The target is a recombinase from Bacillota, possibly a single domain of it: MERITEKDSSGRWSIPSEQNEAAAARLAAFENAYERLIARQSEIAAKMEALKAQGKQKTAQFRELFGEKLMNQNTLALWETYGVR

The starting binder is an antibody Fv, numbered sequentially along each chain: VH: EVKLEESGGGLVQPGRSMKLSCVASGFTFRNSYLNWVRQSPEKGLEWIAQIQPYNRDRETYYSDSVKGRFTISRDDSKSSVYLQMKNLRSEDMGIYYCTWQKGFTWNWGQGTSVTVSS VL: DVVMTQTPLSLPVSLGDQASISCRSSQSLLLSSGNNFLHWYLQKPGQSPKLLIHRASNRVSGVPDRFSGSGSGTDFTLKISRVEAEDLGVYFCSQDYELPYTFGGGTKLELK

Backbone model:
């Protein structure tokens, strides 16, 4: 992935004017991915509760959801560690 | 590398008790499903008990053959899982393995032998 | 409980032969995710079982590509394209689709 942003003479990040459309598309992709991960964590929690209510916490279906929940938690934590909010 | 080391096996008389231990190397232990599986010539490989991860309230499940006699527990601070076996029978004789799930694979220890003999 | 039926019980071979081992489950092991919760192990004498294939067809890192798993639902096959001496031992299929987890009875791969 090639960098779009540049530092100007004052050390501030900027976008070359010919790259504005590409920069907006990339930022939108990042924002959409972040929102999807957050929404997915809520979906997983609800699905796990539904399976538990059906007595299905002992199944591979529940275990797959749990594994995805942990993976997504680690992804969000890593982004936060590198300052991506 | 994940390694699992079982201990506590040996010779025991019928009706007596024994406690098995398993120590794992790894800091993701608390999020792992842990099981005991035994192997005997008569029944082959047989799942015995499971204890669920910390964030699943460490719920426990048992095979019907040991329910009420065996107790699985874990100590996440020591990366350890235990099997307390009470009222041992000759049918309980075998090699006991602890197992640990990592990613899409199961890791097995080397096993500890339990001999039930009068 | 899910019953795992494994055939054959014994499979005599010569080195270099192709070997095929069958495992059948009493209910489907396939989830809507596309994963089959069926695994293959090799146990050599004096050793614990070692995982070869997870989720029907996925080789564990370090397992030679002469091992392949196939099948879905209730019928599964492990194939070894060219048997080597290190492949001898007892093979087990297992399911972790639901508790209690269950295992096949084993297939002894041995020299003729």
């Amino acid at each position: 992935m090639e960098r779009i942003t540049e530092k100007d003479s004052s050390g501030r990040w900027s976008i070359p004017s010919e790259q504005n459309e590409a920069a907006a598309a990339r930022l939108a992709a990042f924002e959409n991915a972040y929102e999807r991960l957050i929404a997915r964590q809520s979906e997983i929690a609800a699905k796990m509760e539904a399976l538990k209510a059906q007595g299905k916490q002992k199944t591979a279906q529940f275990r797959e959801l749990f594994g995805e929940k942990l993976m997504n938690q680690n992804t969000l934590a890593l982004w936060e560690t590198y300052g991506v909010r | 590398e994940v390694k699992l080391e079982e201990s506590g096996g040996g010779l025991v008389q019928p009706g007596r008790s024994m406690k098995l231990s398993c120590v794992a190397s790894g800091f993701t232990f608390r999020n792992s499903y842990l099981n005991w599986v035994r192997q005997s010539p008569e029944k082959g490989l047989e799942w015995i008990a499971q204890i669920q991860p910390y964030n699943r309230d460490r719920e426990t499940y048992y095979s019907d053959s040991v329910k009420g006699r065996f107790t699985i527990s874990r100590d996440d601070s020591k990366s350890s899982v235990y099997l307390q076996m009470k009222n041992l029978r000759s049918e309980d004789m075998g090699i006991y393995y602890c197992t640990w799930q990592k990613g899409f694979t199961w890791n097995w220890g080397q096993g500890t032998s339990v001999t039930v003999s009068s | 409980d899910v019953v795992m039926t494994q055939t054959p019980l014994s499979l005599p071979v010569s080195l270099g032969d192709q070997a095929s081992i069958s495992c059948r489950s009493s209910q489907s092991l396939l989830l809507s995710s596309g994963n089959n919760f069926l695994h293959w192990y090799l146990q050599k004498p004096g050793q614990s079982p070692k995982l070869l294939i997870h989720r029907a067809s996925n080789r564990v890192s370090g397992v030679p590509d002469r091992f392949s798993g196939s099948g879905s639902g209730t019928d599964f096959t492990l194939k070894i394209s060219r048997v080597e001496a290190e492949d001898l031992g007892v093979y087990f299929c297992s399911q972790d689709y639901e508790l209690p987890y269950t295992f096949g009875g084993g297939t002894k791969l041995e020299l003729k």

The site comprises the target's helical residues Met48, Lys52, Ala60 to Glu64, Phe66, Lys69 and Leu70, and a loop from Gln57 to Thr59. Initially, the heavy chain covers Phe62 and Phe66, the light chain meets Ala60 and Glu64, and both reach Lys58 and Arg63. All structures and effects on binding here are computed predictions, not measurements.

Q: What does heavy-chain p.Pro53Gly + light-chain p.Leu99Phe do?

A: The modelled interaction gets weaker, and the starting design remains the incumbent. Originally, Pro53 in CDR-H2 rests against target Phe66, while Leu99 in CDR-L3 lies against target Lys58 and bonds to its backbone. The variant cannot be placed reliably, though glycine may loosen one loop and phenylalanine crowd the other.

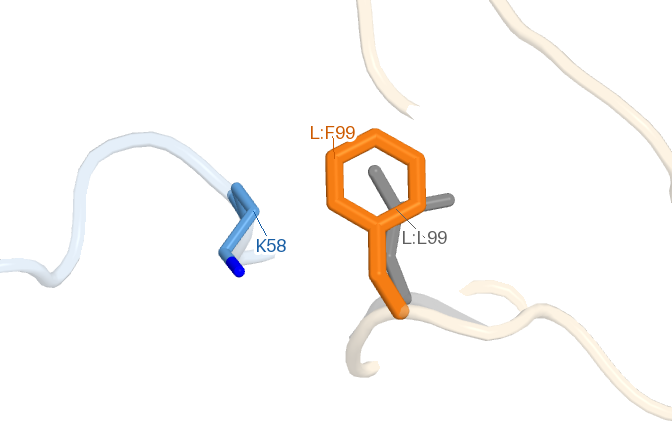
Light-chain p.Leu99Phe is overlaid on the earlier pose near target Lys58, with the old side chain gray, the new one orange and the target blue. Throughout, dashed lines are the polar contacts of just the one model drawn; the discussion ignores those that don't recur across predictions.

Q: How does heavy-chain p.Asp57Arg + light-chain p.Asp96Pro fare?

A: It is expected to hurt. In the incumbent, Asp57 in CDR-H2 grazes target Lys52, and Asp96 in CDR-L3 holds target Arg63 through a salt bridge and a backbone hydrogen bond. No dependable pose emerges, but removing negative charge near these positive residues is a plausible cause.

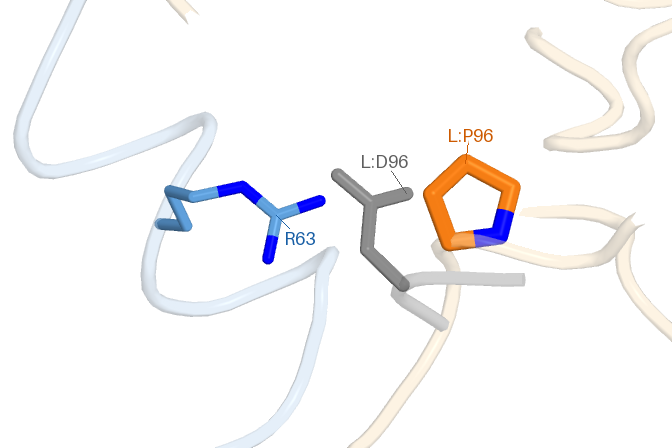
Light-chain p.Asp96Pro is shown beside target Arg63.

Q: What about heavy-chain p.Gln52Phe + p.Asn55Ser, both in CDR-H2?

A: The modelled interaction gets stronger, making this variant the incumbent. Phe52 packs against target Gln57, which glutamine only brushed, while the smaller Ser55 largely withdraws from target Phe66. Heavy-chain Arg56 also no longer sits near the like-charged target Lys52. Better packing or less repulsion could explain the gain.

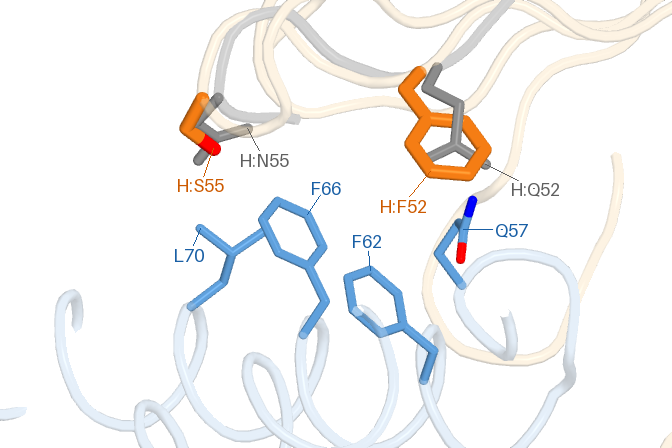
Heavy-chain p.Gln52Phe + p.Asn55Ser appears with target Gln57, Phe62, Phe66 and Leu70.

Q: What follows from heavy-chain p.Arg56Lys + light-chain p.Phe37Tyr?

A: This pair is expected to help and is carried forward. In CDR-L1, Tyr37 keeps the ring against target Ala60 and Glu64, and its hydroxyl adds a hydrogen bond to Glu64. In CDR-H2, Arg56 lay against target Met48, Phe62 and Phe66, but close to positive Lys69; Lys56 makes no lasting contact. Heavy-chain Phe52 now reaches target Phe62 too. The new bond and relief from repulsion may outweigh the lost packing.

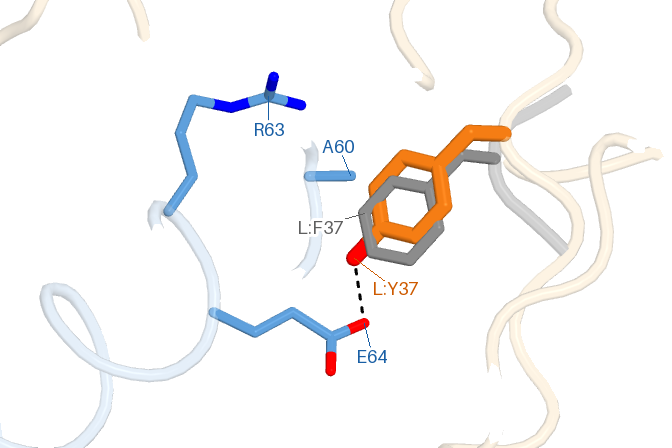
Light-chain p.Phe37Tyr is drawn with target Ala60, Arg63 and Glu64.

Q: How does heavy-chain p.Glu59Tyr + light-chain p.Asp96Glu compare?

A: The modelled interaction gets weaker, so the incumbent stays. Tyr59 in CDR-H2 trades a salt bridge with target Lys52 for packing against Phe62 and Phe66. The longer Glu96 keeps the salt bridge to target Arg63 but loses the backbone hydrogen bond. Extra aromatic contact apparently fails to repay these polar losses.

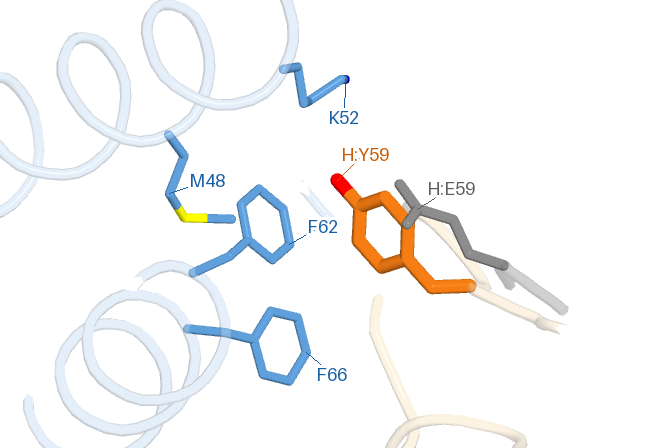
Heavy-chain p.Glu59Tyr is shown in the new pose with target Met48, Lys52, Phe62 and Phe66.

Q: What happens with light-chain p.Asp96Pro + p.Tyr101Pro?

A: It is expected to hurt badly, and the variant has no reliable pose. Both original CDR-L3 residues hydrogen-bond to target Arg63, and Asp96 also pairs with its charge. Prolines lack these polar side chains and may distort the loop.

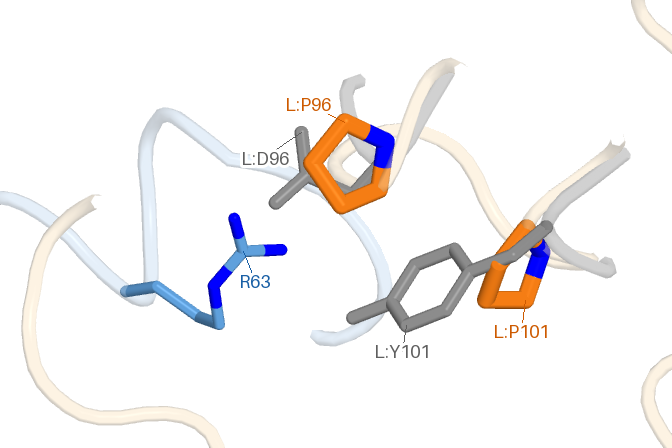
Light-chain p.Asp96Pro + p.Tyr101Pro is overlaid on the earlier pose beside target Arg63.

Q: And light-chain p.Asp96Gly + p.Tyr101Phe, at the same positions?

A: The modelled interaction weakens. Gly96 keeps the backbone hydrogen bond to target Arg63 but cannot form the salt bridge, and Phe101, lacking a hydroxyl, packs there instead of bonding. Arg63 seems to need a polar side-chain partner, and a new bridge from heavy-chain Asp57 to target Lys52 does not compensate.

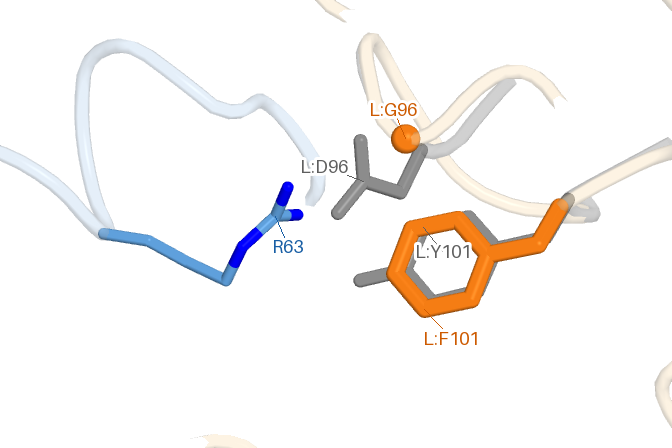
Light-chain p.Asp96Gly + p.Tyr101Phe appears with target Arg63.

Q: What is the effect of heavy-chain p.Phe104Tyr + light-chain p.Leu31Lys?

A: The modelled interaction gets much weaker. Phe104 in CDR-H3 only skims target Glu64, whereas Leu31 in CDR-L1 nestles against Ala60, Gln61 and Glu64. Putting a charge into that close contact may be costly, but without a trustworthy pose the cause is uncertain.

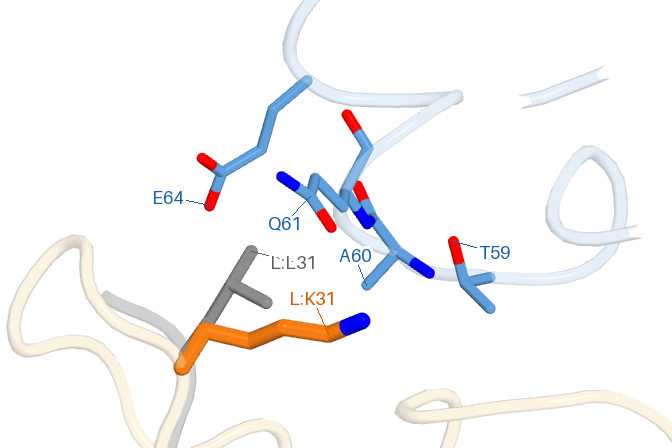
Light-chain p.Leu31Lys is overlaid on the earlier pose near target Thr59, Ala60, Gln61 and Glu64.

Q: How does heavy-chain p.Phe52Tyr + light-chain p.Tyr37Thr do?

A: These substitutions are expected to hurt. Tyr52 still meets target Phe62 and exchanges packing on Gln57 for a hydrogen bond to its backbone. The short Thr37 loses target Glu64 and scarcely reaches Ala60, which suggests that the missing ring costs more than the new bond supplies.

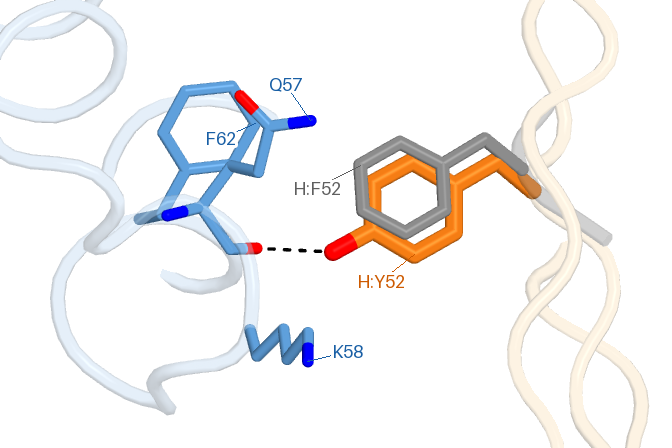
Heavy-chain p.Phe52Tyr is drawn with target Gln57, Lys58 and Phe62.

Q: What comes of light-chain p.Tyr37Trp + p.Tyr97Met?

A: The modelled interaction is about unchanged, and the incumbent is kept. Trp37, another ring with a hydrogen-bond donor, preserves the packing against target Ala60 and Glu64 and the bond to Glu64. Position 97 in CDR-L3 binds target Ala60 backbone to backbone, which methionine can also do.

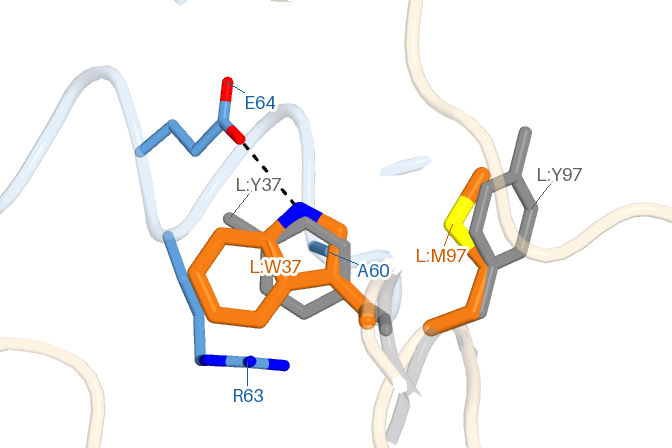
Light-chain p.Tyr37Trp + p.Tyr97Met is shown with target Ala60, Arg63 and Glu64.

Q: What does heavy-chain p.Tyr33His + p.Glu59Arg bring?

A: A weaker modelled interaction. Tyr33 in CDR-H1 spans target Arg63 and Phe66, but the smaller histidine keeps only Arg63. Arg59 touches target Phe62, yet replaces the salt bridge to Lys52 with a like charge. Either change could be responsible.

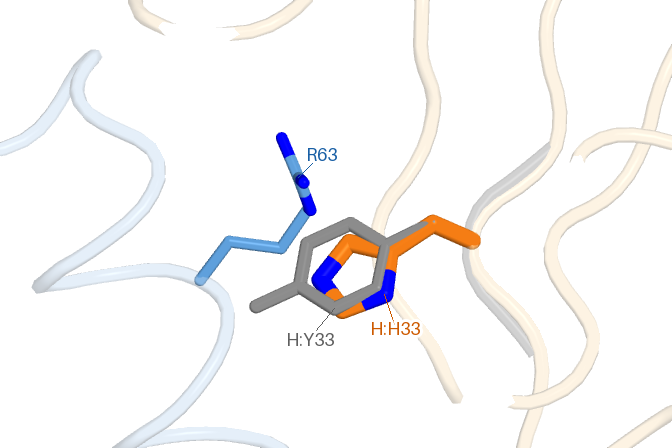
Heavy-chain p.Tyr33His appears in the new pose beside target Arg63.

Q: How about heavy-chain p.Tyr33Asp + light-chain p.Asn35Trp?

A: This variant is expected to hurt greatly and finds no convincing pose. Aspartate removes the ring lying against target Arg63 and Phe66. Tryptophan puts bulk in CDR-L1 where the small Asn35 hydrogen-bonds to target Glu64, so both chains may lose their fit.

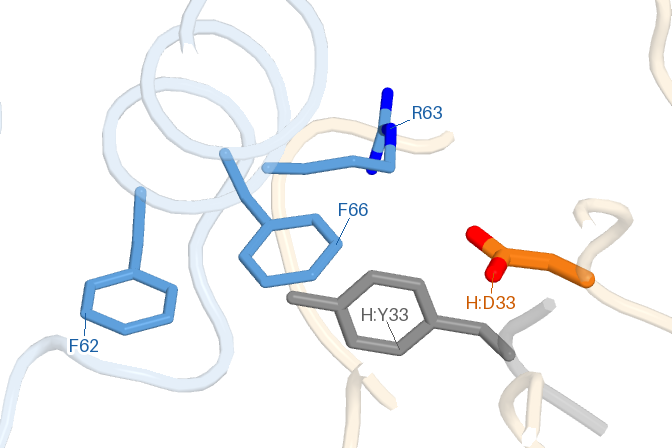
Heavy-chain p.Tyr33Asp is drawn with target Phe62, Arg63 and Phe66.

Q: Where does light-chain p.Tyr97Asn + p.Glu98Ser lead?

A: Predicted binding stays roughly level, so neither substitution is adopted. Asn97 retains the backbone bond to target Ala60. Next door in CDR-L3, Glu98 rests against target Thr59, while Ser98 merely brushes Lys58 and Thr59. Neither original side chain appears essential.

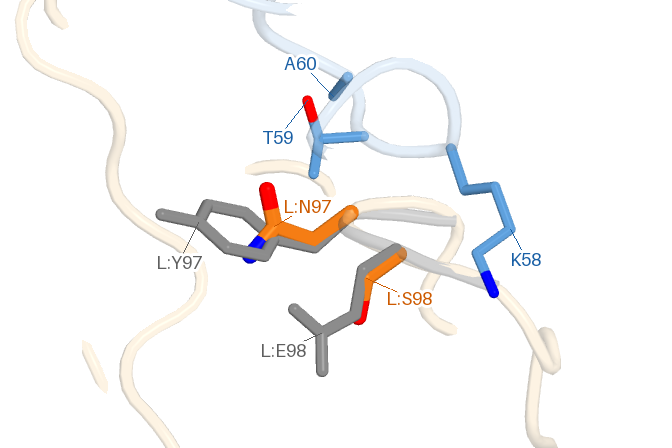
Light-chain p.Tyr97Asn + p.Glu98Ser is shown with target Lys58, Thr59 and Ala60.

Q: What results from heavy-chain p.Lys56Glu + light-chain p.Tyr101Trp?

A: The modelled interaction gets stronger, and this variant becomes the incumbent. Where Lys56 had no stable partner, Glu56 forms salt bridges with target Lys52 and Lys69 and packs against Phe62 and Phe66. Heavy-chain Glu59 gives up its own bridge to Lys52, and Trp101 loses the tyrosine's bond to target Arg63 without settling elsewhere on the target. The charge reversal is the likelier source of the gain, though it is not tested alone.

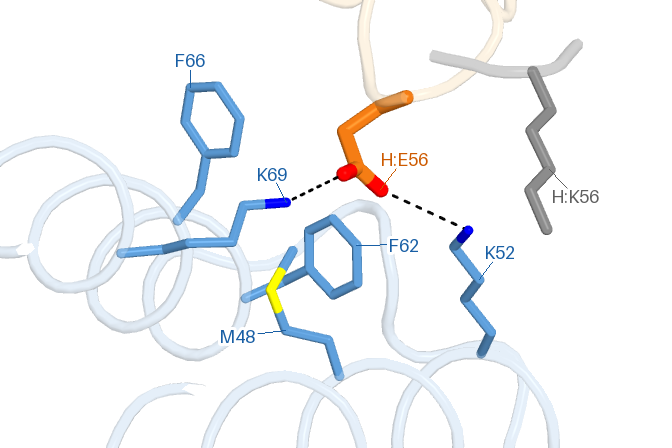
Heavy-chain p.Lys56Glu appears in the new pose with target Met48, Lys52, Phe62, Phe66 and Lys69.

Q: How does heavy-chain p.Pro53Gln + light-chain p.Tyr97Ile compare?

A: It is expected to hurt. Ile97 maintains the backbone bond to target Ala60, but Gln53 loses proline's contact with target Phe66. Heavy-chain Phe52 shifts from target Gln57 and Phe62 to Phe66, and the bridge to Lys52 passes from heavy-chain Glu56 back to Glu59. Proline may therefore help hold CDR-H2 in shape.

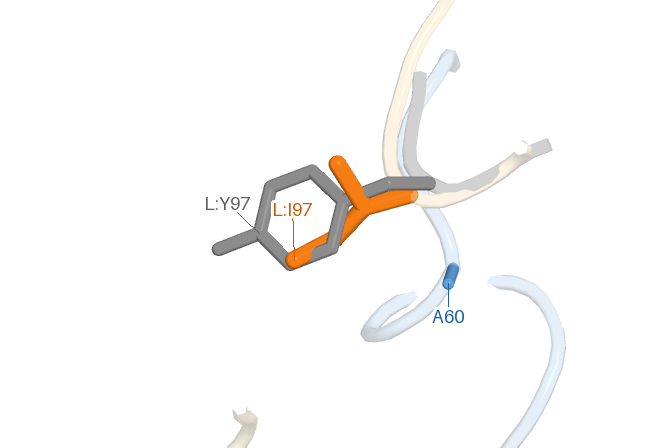
Light-chain p.Tyr97Ile is drawn beside target Ala60.

Q: What does heavy-chain p.Tyr33Ile + light-chain p.Ser33Asn change?

A: The modelled interaction gets weaker. Ile33 still lies against target Arg63 and Phe66, but Asn33 in CDR-L1 loses serine's hydrogen bond to target Glu64. Heavy-chain Phe52 and Tyr61 also lose packing and a hydrogen bond, respectively, at target Gln57. The lost bonds or a subtly altered fit could be the cause.

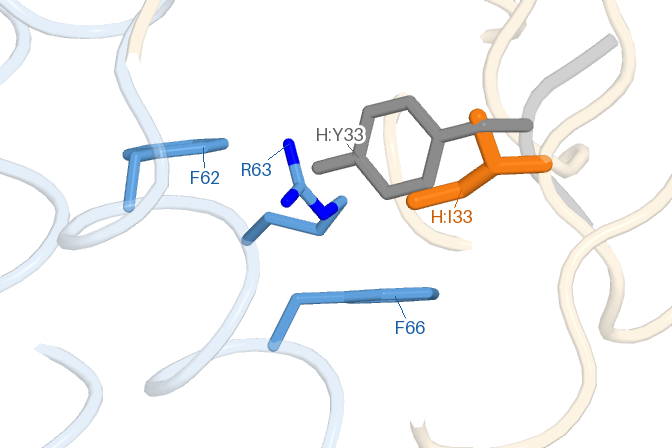
Heavy-chain p.Tyr33Ile is shown with target Phe62, Arg63 and Phe66.

Q: How does light-chain p.Asp96Glu + p.Tyr97Ile fare?

A: The pair is expected to hurt. The backbone bonds to target Arg63 and Ala60 survive, but this time Glu96 forms no salt bridge, and heavy-chain Trp106 leaves Arg63. In neither variant does glutamate reproduce aspartate's full grip, suggesting that length matters as well as charge.

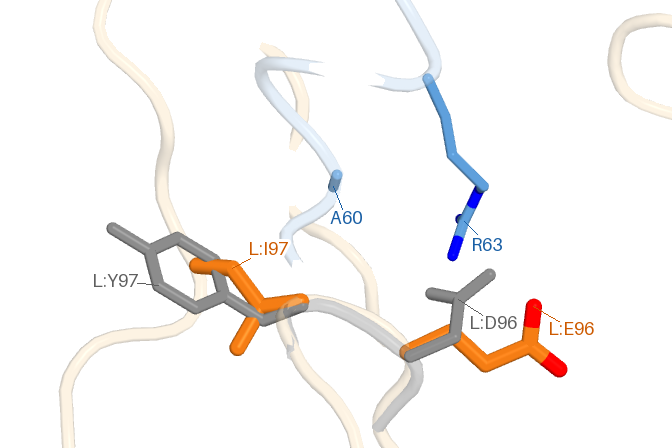
Light-chain p.Asp96Glu + p.Tyr97Ile appears with target Ala60 and Arg63.

Q: What about light-chain p.Asp96Gln + p.Leu99Thr?

A: The modelled interaction weakens, and the incumbent stands. Neutral Gln96 cannot form the salt bridge with target Arg63, and the shorter Thr99 no longer packs against target Lys58. Both keep their backbone bonds, so the side chains probably account for the difference.

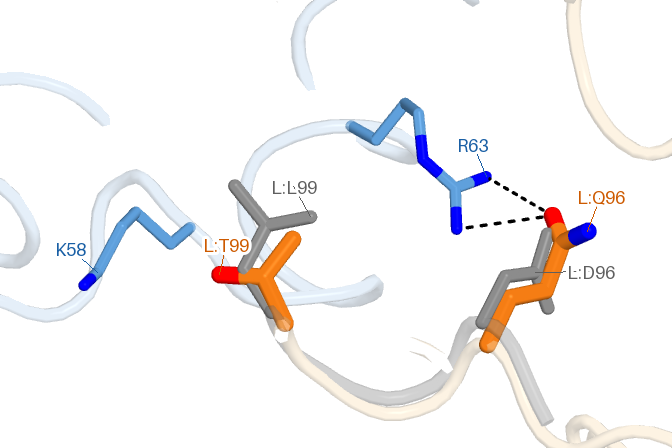
Light-chain p.Asp96Gln + p.Leu99Thr is drawn with target Lys58 and Arg63.

The best design overall carries heavy-chain p.Gln52Phe + p.Asn55Ser + p.Arg56Glu and light-chain p.Phe37Tyr + p.Tyr101Trp. Its modelled interaction is far stronger than the starting design's, and its interface is predicted with moderate confidence.

Its sequence is: VH: EVKLEESGGGLVQPGRSMKLSCVASGFTFRNSYLNWVRQSPEKGLEWIAQIFPYSEDRETYYSDSVKGRFTISRDDSKSSVYLQMKNLRSEDMGIYYCTWQKGFTWNWGQGTSVTVSS VL: DVVMTQTPLSLPVSLGDQASISCRSSQSLLLSSGNNYLHWYLQKPGQSPKLLIHRASNRVSGVPDRFSGSGSGTDFTLKISRVEAEDLGVYFCSQDYELPWTFGGGTKLELK

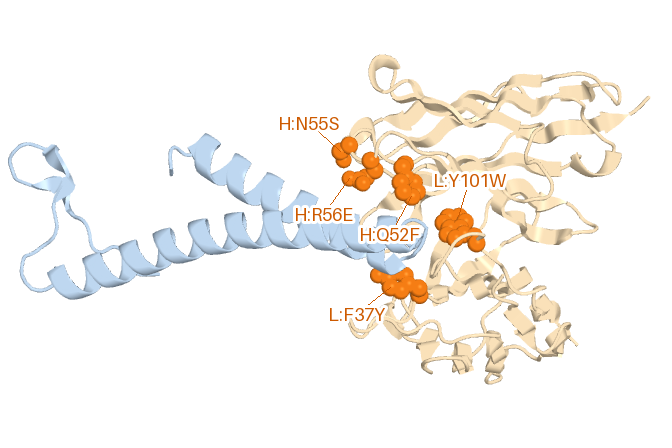
The final complex shows the target in pale blue, the binder in pale orange and the side chains that differ from the start as orange spheres.

Because the substitutions come in pairs, preferences at single positions are inferences. The predictions favor acidic partners for the target's positive charges: heavy-chain Glu56 between Lys52 and Lys69, and light-chain Asp96 at Arg63. They favor rings at heavy-chain Tyr33, Phe52 and Pro53 to cover the surface around target Phe62 and Phe66, and light-chain Leu31 and Leu99 against target Ala60 and Lys58. Target Glu64 suits small polar partners at light-chain Ser33 and Asn35, plus a hydrogen-bonding aromatic, tyrosine or tryptophan, at light-chain 37.

Light-chain 97 works through its backbone and appears to tolerate methionine or asparagine, although both isoleucine variants have weaker predicted binding. The predictions argue against replacing light-chain Asp96 or heavy-chain Tyr33, introducing prolines into CDR-L3, shrinking light-chain 37, or placing positive charge near the target's Lys52 and Lys69.